Biochemist: The target is an HTH AraC/XylS-type domain-containing protein from Enterococcus faecium, possibly just one domain of it.

Its sequence is: MPLSNISLCDLSTFTGFSKYHFIRMFTREKGISPYRFIECTKMTEAKKMLKAGEDLSNITYQLGFGSQSHFTNFFKKYAMVTPKQYSKLYNA

The starting 93-residue minibinder is: SLEKEAKKVLEYVKKNPIKSEKESKSVLKKLKSILNRVSSKDIGNPGKYLHKAINILKKDFKKYSSEEDFLELVKIYDKFNDKLFEKRKKSLQ

Backbone model:
Amino acid sequence: MPLSNISLCDLSTFTGFSKYHFIRMFTREKGISPYRFIECTKMTEAKKMLKAGEDLSNITYQLGFGSQSHFTNFFKKYAMVTPKQYSKLYNA
Amino acid sequence: SLEKEAKKVLEYVKKNPIKSEKESKSVLKKLKSILNRVSSKDIGNPGKYLHKAINILKKDFKKYSSEEDFLELVKIYDKFNDKLFEKRKKSLQ
């Protein structure tokens, strides 16, 4: 299932709990917030796609970012390098 | 413990801003020592202290370090974050 279609609202609706109650229960069980878990999952997939040579536009679309700029800023925040730099680092 | 070591690294980074390549190499050595030792047996949460330390130092580290040393830190931190996420995925099992 593409991660681009997963949101906190979708997850809380599936469980039948309020959004706030879902966040609290998830955080207790996983040790990190559902928002942070989704971000880490997107990072893991982004890294895999970059190492496989996927272009930035496809990764942006598949992971549900609104623009390549938003994806680049997200990735750089967590990896300290741009997606292009990351790909070069591991594909040398 | 690894958490106490991580807290000490954070305090070091707060007190010792990087102002030269020599200082960047010293910090990298400390970070390599602890980031490479994460395992599933660790108690506590060294990740929060190390994330905070990295966030404080990363701009100055990039400014003063060689490209080789910067990319080494990137690789080591990348592996550390992968290990931490795998640990959290397994915490429910």

Where is the site?

Structural biologist: It is a largely helical surface spanning target Lys30, Phe37, Lys47, Met80 and Tyr90. All structures and binding outcomes here are computed rather than measured.

Biochemist: The first trial is p.Glu72Lys + p.Tyr77Phe + p.Lys79Glu, in the binder's fourth helix. Only Tyr77 has a steady contact, with target Met80. Is predicted binding better or worse?

Structural biologist: Worse, so the start remains the running best. Phe77 still meets target Met80, while binder Arg88 switches its hydrogen bond from the backbone of target Gly31 to Lys30. These contacts don't explain the drop.

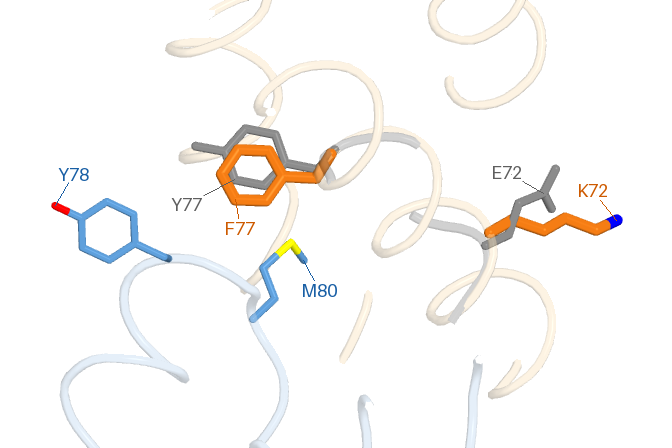
Mutations p.Tyr77Phe + p.Glu72Lys with target Tyr78 and Met80; old side chains are gray, new ones orange and target residues blue. The close-ups each come from a single predicted structure, whose polar contacts are dashed; the discussion ignores those that don't recur across predictions.

Biochemist: Next is p.Leu73Met + p.Val74Trp + p.Phe85Gln + p.Leu92Asp. Leu73 and Val74 touch target Met80, Phe85 covers target Phe37, Cys40 and Thr41, and Leu92, in the tail, meets target Lys30. Is tighter binding expected?

Structural biologist: No, far weaker, with no reliable placement on the target. Tryptophan may crowd the interface, and glutamine may replace an aromatic ring poorly.

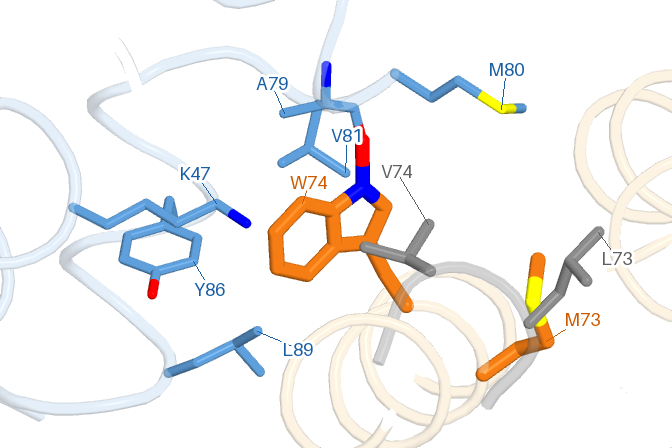
Mutations p.Val74Trp + p.Leu73Met with target Met80 and Val81.

Biochemist: Does computed binding rise after p.Leu71Met + p.Asp78Glu + p.Phe85Val + p.Leu92Trp? Leu71 touches target Leu89; Asp78 forms a salt bridge with target Lys47 and hydrogen bonds with target Tyr86 and Tyr90.

Structural biologist: No, it falls sharply, leaving the pose uncertain. Glutamate may overreach that polar cluster, and valine offers less surface than phenylalanine.

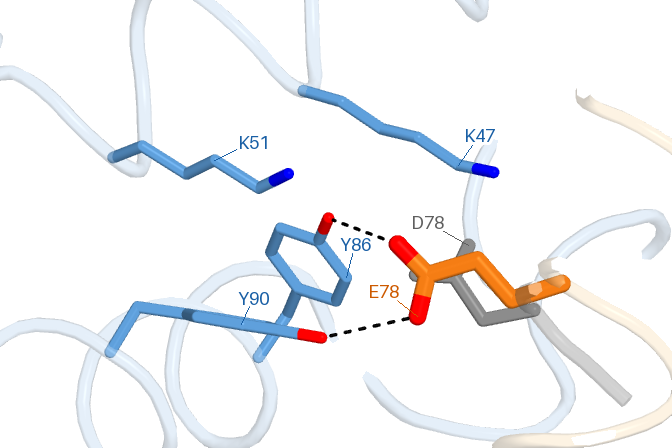
Mutation p.Asp78Glu with target Lys47, Tyr86 and Tyr90.

Biochemist: In p.Glu21Lys + p.Ala53Ser + p.Leu92Ala, only Leu92 starts with a steady partner, target Lys30. Is this a predicted downgrade?

Structural biologist: No, essentially a lateral move, and it isn't kept. Ala92 still reaches target Lys30, suggesting that leucine's bulk is dispensable.

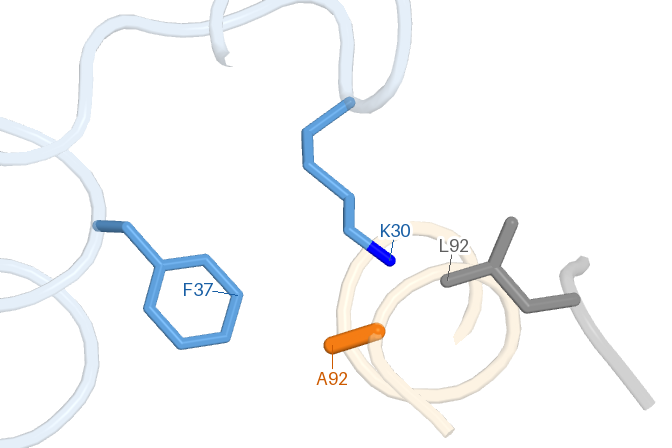
Mutation p.Leu92Ala with target Lys30 and Phe37, the old binder overlaid on the new pose.

Biochemist: Would p.Leu73Val + p.Asp78Thr + p.Asn81Val + p.Leu92Tyr mature affinity? Asn81 grazes target Tyr78; the others meet target Met80, the Lys47 cluster and Lys30.

Structural biologist: No, predicted affinity erodes severely, and no convincing complex emerges. Threonine cannot supply aspartate's charge, and the added beta-branched residues may destabilize the helix.

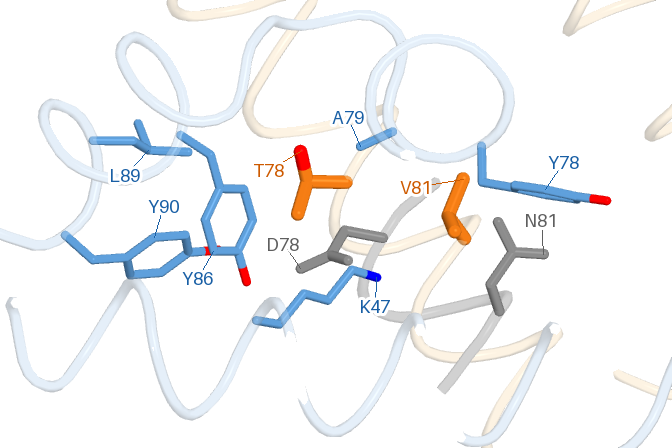
Mutations p.Asp78Thr + p.Asn81Val with target Lys47, Tyr78 and Tyr86.

Biochemist: I'm considering ordering p.Lys58Tyr + p.Lys89Ile + p.Leu92Ile. Lys58, in helix three, rests against target Met80, Lys89 skims target Phe37, and Leu92 meets target Lys30. Better or worse?

Structural biologist: Worse; modelled binding drops. Both isoleucines engage target Phe37, but binder Phe85 loses it, and Tyr58 only brushes target Met80. The new packing may displace more useful contacts.

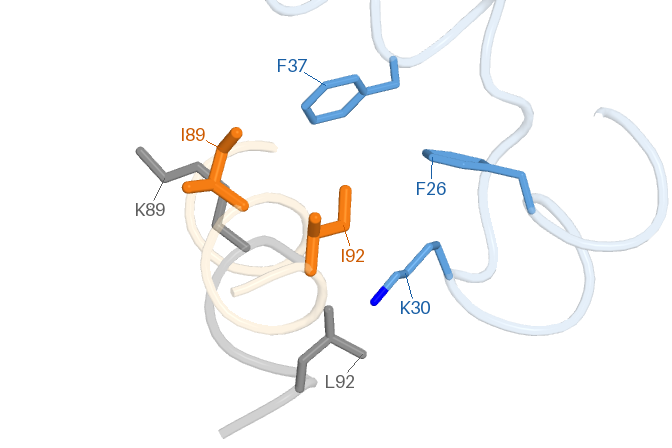
Mutations p.Leu92Ile + p.Lys89Ile with target Lys30 and Phe37, the old binder overlaid on the new pose.

Biochemist: Take p.Leu2Ile + p.Phe85Pro + p.Arg88Tyr + p.Leu92Ala. Leu2 has no steady partner, Phe85 covers the target's Phe37 patch, and Arg88 and Leu92 engage target Lys30 through Ile32. Does it bind more tightly?

Structural biologist: No, far less tightly in the prediction. The binder shifts, and neither Pro85 nor Tyr88 holds a contact. Proline probably distorts the helix, besides removing the ring.

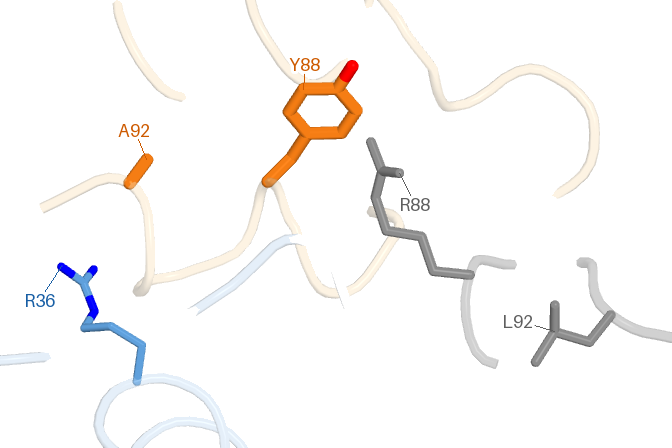
Mutations p.Leu92Ala + p.Arg88Tyr with target Arg36, the old binder overlaid on the new pose.

Biochemist: Tell me whether binding rises after p.Lys75Asp + p.Phe85Asn + p.Ser91Glu. Lys75 lies against target Leu89, Phe85 against the target's Phe37 patch, and Ser91 just reaches target Lys30.

Structural biologist: No, computed binding falls steeply, without a dependable pose. Small, polar asparagine plausibly suits that patch poorly, though the added negative charges could contribute.

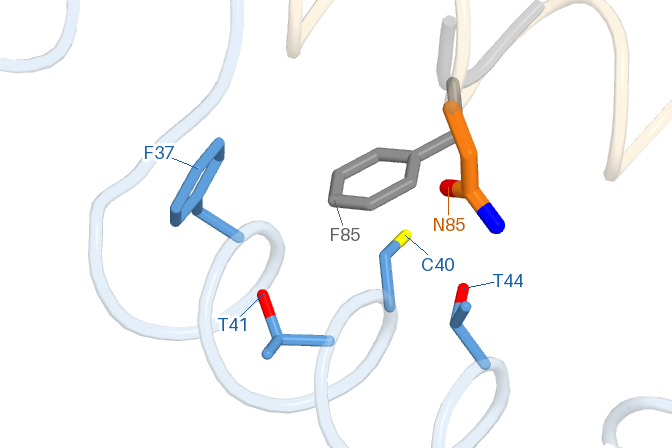
Mutation p.Phe85Asn with target Phe37, Cys40 and Thr41, overlaid on the earlier pose.

Biochemist: Is p.Asn81Gln + p.Phe85Tyr + p.Arg88Tyr + p.Leu92Glu a downgrade? The originals sit by target Tyr78, Phe37, Ile32 and Lys30, respectively.

Structural biologist: No, a predicted upgrade, and the new running best. Gln81 hydrogen-bonds to the backbone of target Tyr78. Tyr85 keeps the patch, adding target Thr44 and a hydrogen bond to target Thr41. Tyr88 lies against target Ile32 and Phe37, while Glu92 only grazes target Lys30. Longer reach and broader aromatic packing probably help, but no mutation is isolated.

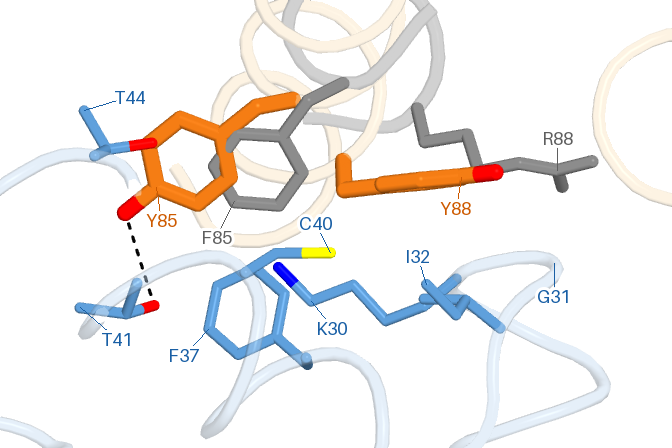
Mutations p.Phe85Tyr + p.Arg88Tyr with target Ile32, Phe37, Thr41 and Thr44.

Biochemist: Would p.Phe70Asn + p.Leu71Val + p.Lys75Glu + p.Lys89Leu be affinity-maturing? Phe70 touches target Met80 and Val81, Leu71 and Lys75 touch target Leu89, and Lys89 skims target Lys30 and Phe37.

Structural biologist: No, expected affinity erodes greatly, and the binder cannot be placed confidently. Thinning the nonpolar surface at binder positions 70 and 71 may be responsible.

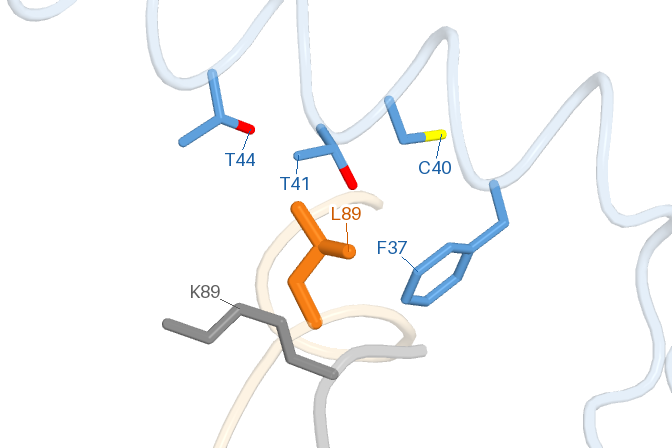
Mutation p.Lys89Leu with target Phe37, Cys40 and Thr41.

Biochemist: Does p.Phe80Leu + p.Asp82Gln + p.Lys87Tyr bind better or worse? Only Asp82 has a steady contact, a salt bridge to target Lys47.

Structural biologist: Better; predicted binding improves, and all three carry forward. None of the new residues holds a contact, but target Lys47 now hydrogen-bonds to binder Gln81 and packs against binder Asp78. The benefit may be indirect, through rearranged neighbours.

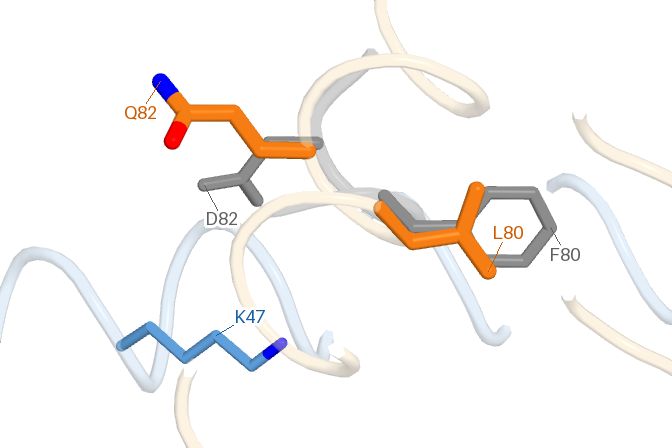
Mutations p.Asp82Gln + p.Phe80Leu with target Lys47.

Biochemist: Now p.Leu73Met + p.Val74Leu + p.Tyr88Arg + p.Ser91Val. Leu73 and Val74 meet target Met80, Tyr88 covers target Ile32 and Phe37, and Ser91 hydrogen-bonds to target Lys30's backbone. Is modelled binding tighter?

Structural biologist: No, much weaker. Met73 and Leu74 lose target Met80, Arg88 loses target Phe37, and Val91 lacks the hydrogen bond. Poorer packing at both ends is the likely cost.

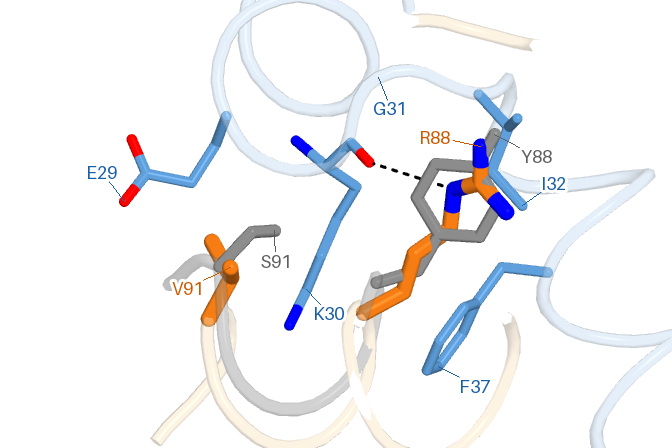
Mutations p.Tyr88Arg + p.Ser91Val with target Lys30, Ile32 and Phe37.

Biochemist: Does binding rise with p.Phe70Ser + p.Leu73Ile + p.Glu92Asp? Phe70 and Leu73 contact target Met80; Glu92 now forms a salt bridge with target Lys30.

Structural biologist: No, it is predicted to fall. Ile73 keeps target Met80, but binder Ser70 and Val74 lose it, and Asp92 makes no salt bridge. Reduced cover over the methionine may matter.

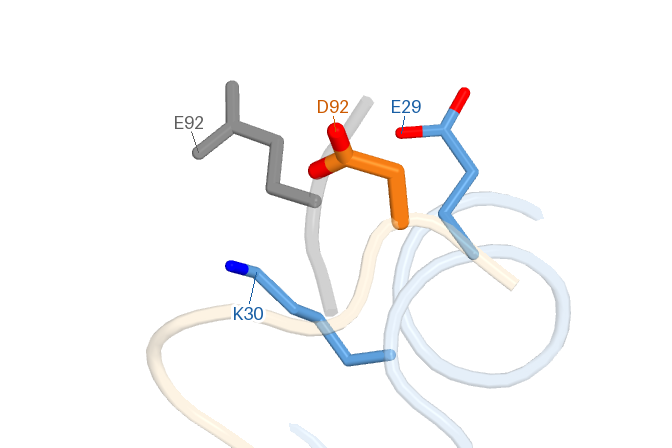
Mutation p.Glu92Asp with target Glu29 and Lys30.

Biochemist: Should p.Lys75Leu + p.Tyr77Phe + p.Ser91Ile count as a downgrade? The originals contact target Leu89, Met80 and the Lys30 backbone, respectively.

Structural biologist: Yes, a large predicted downgrade. Leu75 moves to target Tyr90 and Phe77 keeps target Met80, but binder Ile91 and Lys89 lack the earlier hydrogen bonds to target Lys30. Extra nonpolar contact apparently fails to compensate.

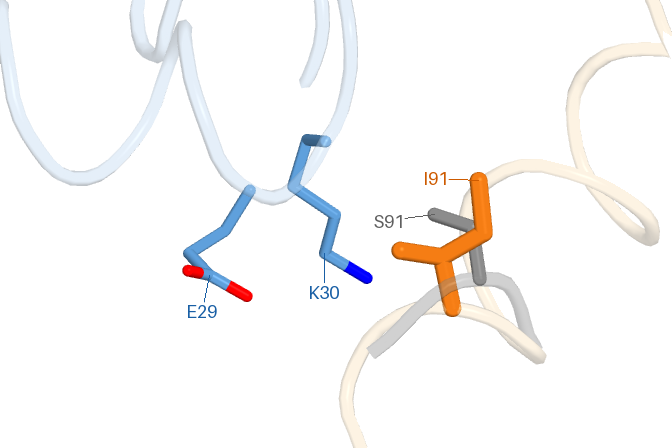
Mutation p.Ser91Ile with target Glu29 and Lys30.

Biochemist: Would p.Ile54Asp + p.Val74Leu + p.Gln81Glu mature affinity? Ile54 brushes target Met80, Val74 touches target Met80, Val81 and Leu89, and Gln81 bridges target Lys47 and Tyr78.

Structural biologist: No, computed affinity erodes badly, with no trustworthy pose. Glutamate cannot donate glutamine's hydrogen bond, leucine may fit poorly, and aspartate brings charge near a nonpolar patch; any could contribute.

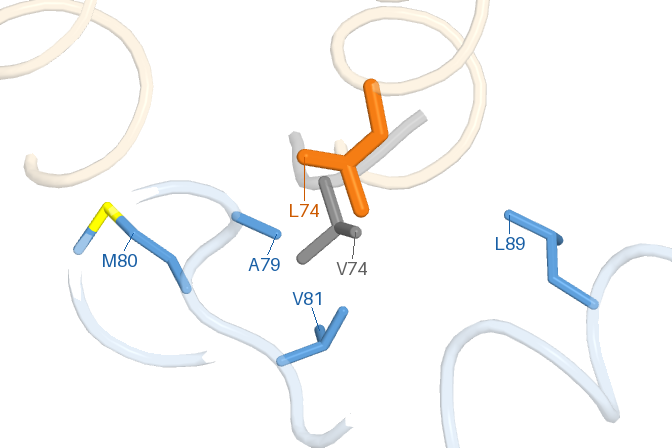
Mutation p.Val74Leu with target Met80, Val81 and Leu89.

Biochemist: Suppose I order p.His51Leu + p.Tyr77Lys + p.Glu92Asn. His51 grazes target Arg36, Tyr77 leans on target Met80, and Glu92 pairs with target Lys30. Better or worse?

Structural biologist: Better in the prediction, making it the running best. Binder Lys77 keeps target Met80 and hydrogen-bonds to target Tyr78's backbone, while binder Ile54 settles against that methionine. Leu51 has no steady contact, and Asn92 merely brushes target Glu29. Lysine's nonpolar stem and polar tip may suit this spot, though the mutations arrive together.

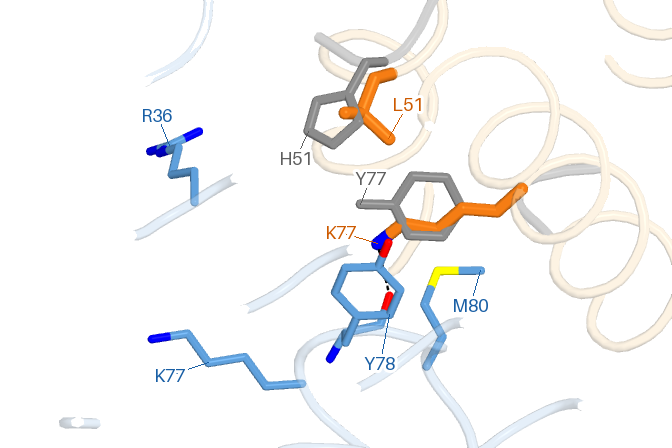
Mutations p.Tyr77Lys + p.His51Leu with target Arg36, Tyr78 and Met80.

Biochemist: Does p.Leu73Pro + p.Val74Pro + p.Gln81Arg + p.Gln93Asn bind more tightly? Leu73 and Val74 cover target Met80, Gln81 links target Lys47 and Tyr78, and Gln93 skims target Lys30.

Structural biologist: No, predicted binding is far weaker and the pose unresolved. Consecutive prolines probably break the helix, and arginine may repel target Lys47.

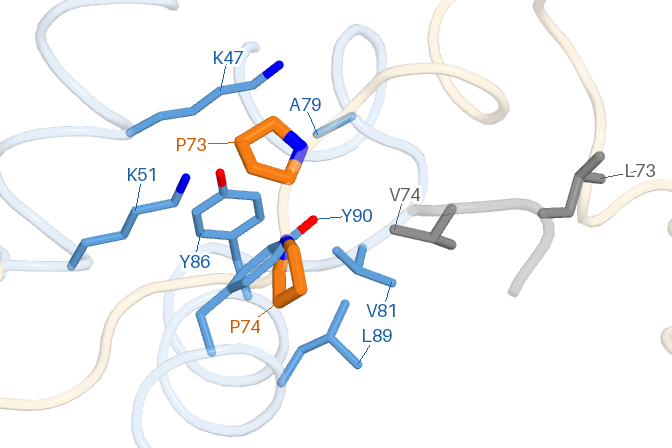
Mutations p.Val74Pro + p.Leu73Pro with target Ala79, Val81 and Leu89, overlaid on the earlier pose.

Biochemist: Does binding rise after p.Tyr85Lys + p.Asn92Phe + p.Gln93Asn? Tyr85 covers the target's Phe37 patch; the others lightly touch target Glu29 and Lys30.

Structural biologist: No, modelled binding falls sharply. Lys85 keeps target Cys40 and Thr44 but loses Phe37 and Thr41. Phe92 reaches target Phe26, Lys30 and Phe37, apparently without making up for the missing ring.

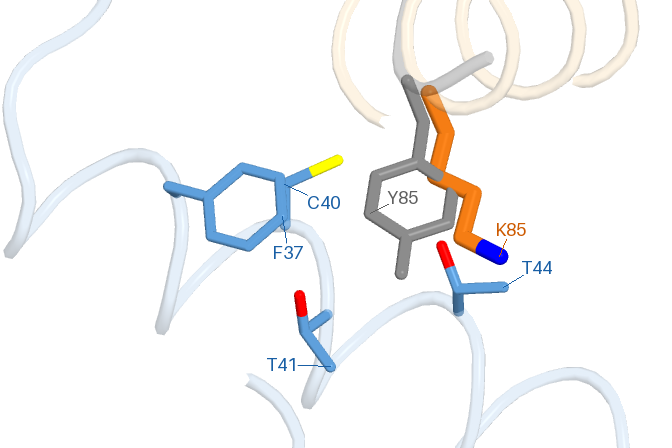
Mutation p.Tyr85Lys with target Phe37, Cys40, Thr41 and Thr44.

Biochemist: Is p.Asp78Gly + p.Tyr85Val + p.Tyr88Ile a downgrade? Asp78 engages target Lys47, Tyr86 and Tyr90, and both binder tyrosines touch target Phe37.

Structural biologist: Yes, a severe predicted downgrade, with no credible bound arrangement. Removing the carboxylate and both rings probably undermines the polar and aromatic anchors together.

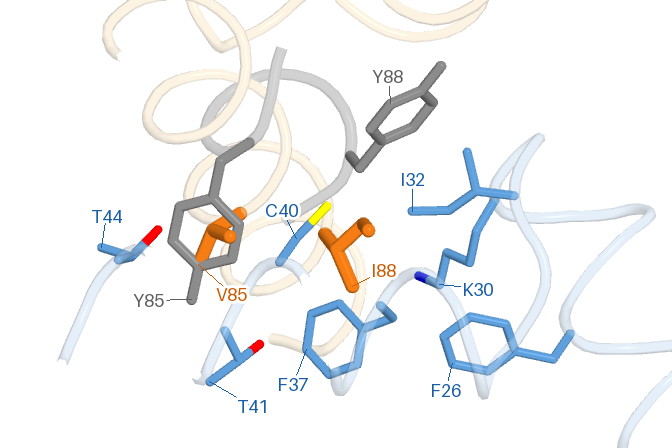
Mutations p.Tyr88Ile + p.Tyr85Val with target Ile32, Phe37 and Thr41.

Biochemist: Which design is best overall?

Structural biologist: The one carrying p.His51Leu + p.Tyr77Lys + p.Phe80Leu + p.Asn81Gln + p.Asp82Gln + p.Phe85Tyr + p.Lys87Tyr + p.Arg88Tyr + p.Leu92Asn. It is predicted to bind far better than the start, with a confidently modelled interface.

Its sequence is: SLEKEAKKVLEYVKKNPIKSEKESKSVLKKLKSILNRVSSKDIGNPGKYLLKAINILKKDFKKYSSEEDFLELVKIKDKLQQKLYEYYKKSNQ

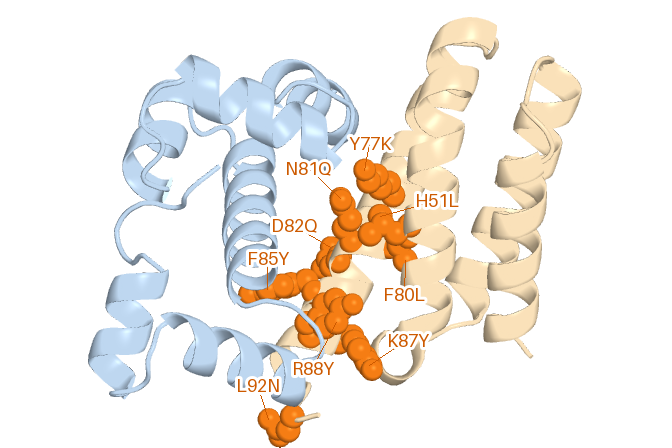
The final complex, with the target pale blue, the binder pale orange and side chains differing from the start as orange spheres.

Biochemist: What does this target want from a binder?

Structural biologist: The predictions favor an unbroken fourth helix with a polar centre between two packing regions. At one end, binder Leu71, Leu73 and Val74, helped by Ile54 and the stems of Lys58 and Lys75, cover target Met80, Val81 and Leu89. Centrally, a short acid, binder Asp78, engages target Lys47, Tyr86 and Tyr90, while the donors at binder Lys77 and Gln81 reach target Tyr78's backbone. At the other end, aromatic rings at binder positions 85 and 88 cover the surface around target Phe37, and nearby binder backbone hydrogen-bonds to target Lys30. Salt bridges from binder positions 82 and 92 appear dispensable.

The predictions disfavor helix prolines, nonaromatic residues at binder position 85, larger residues at 74, small polar ones at 70, and replacing Asp78. Because the mutations come in groups, each preference remains an inference.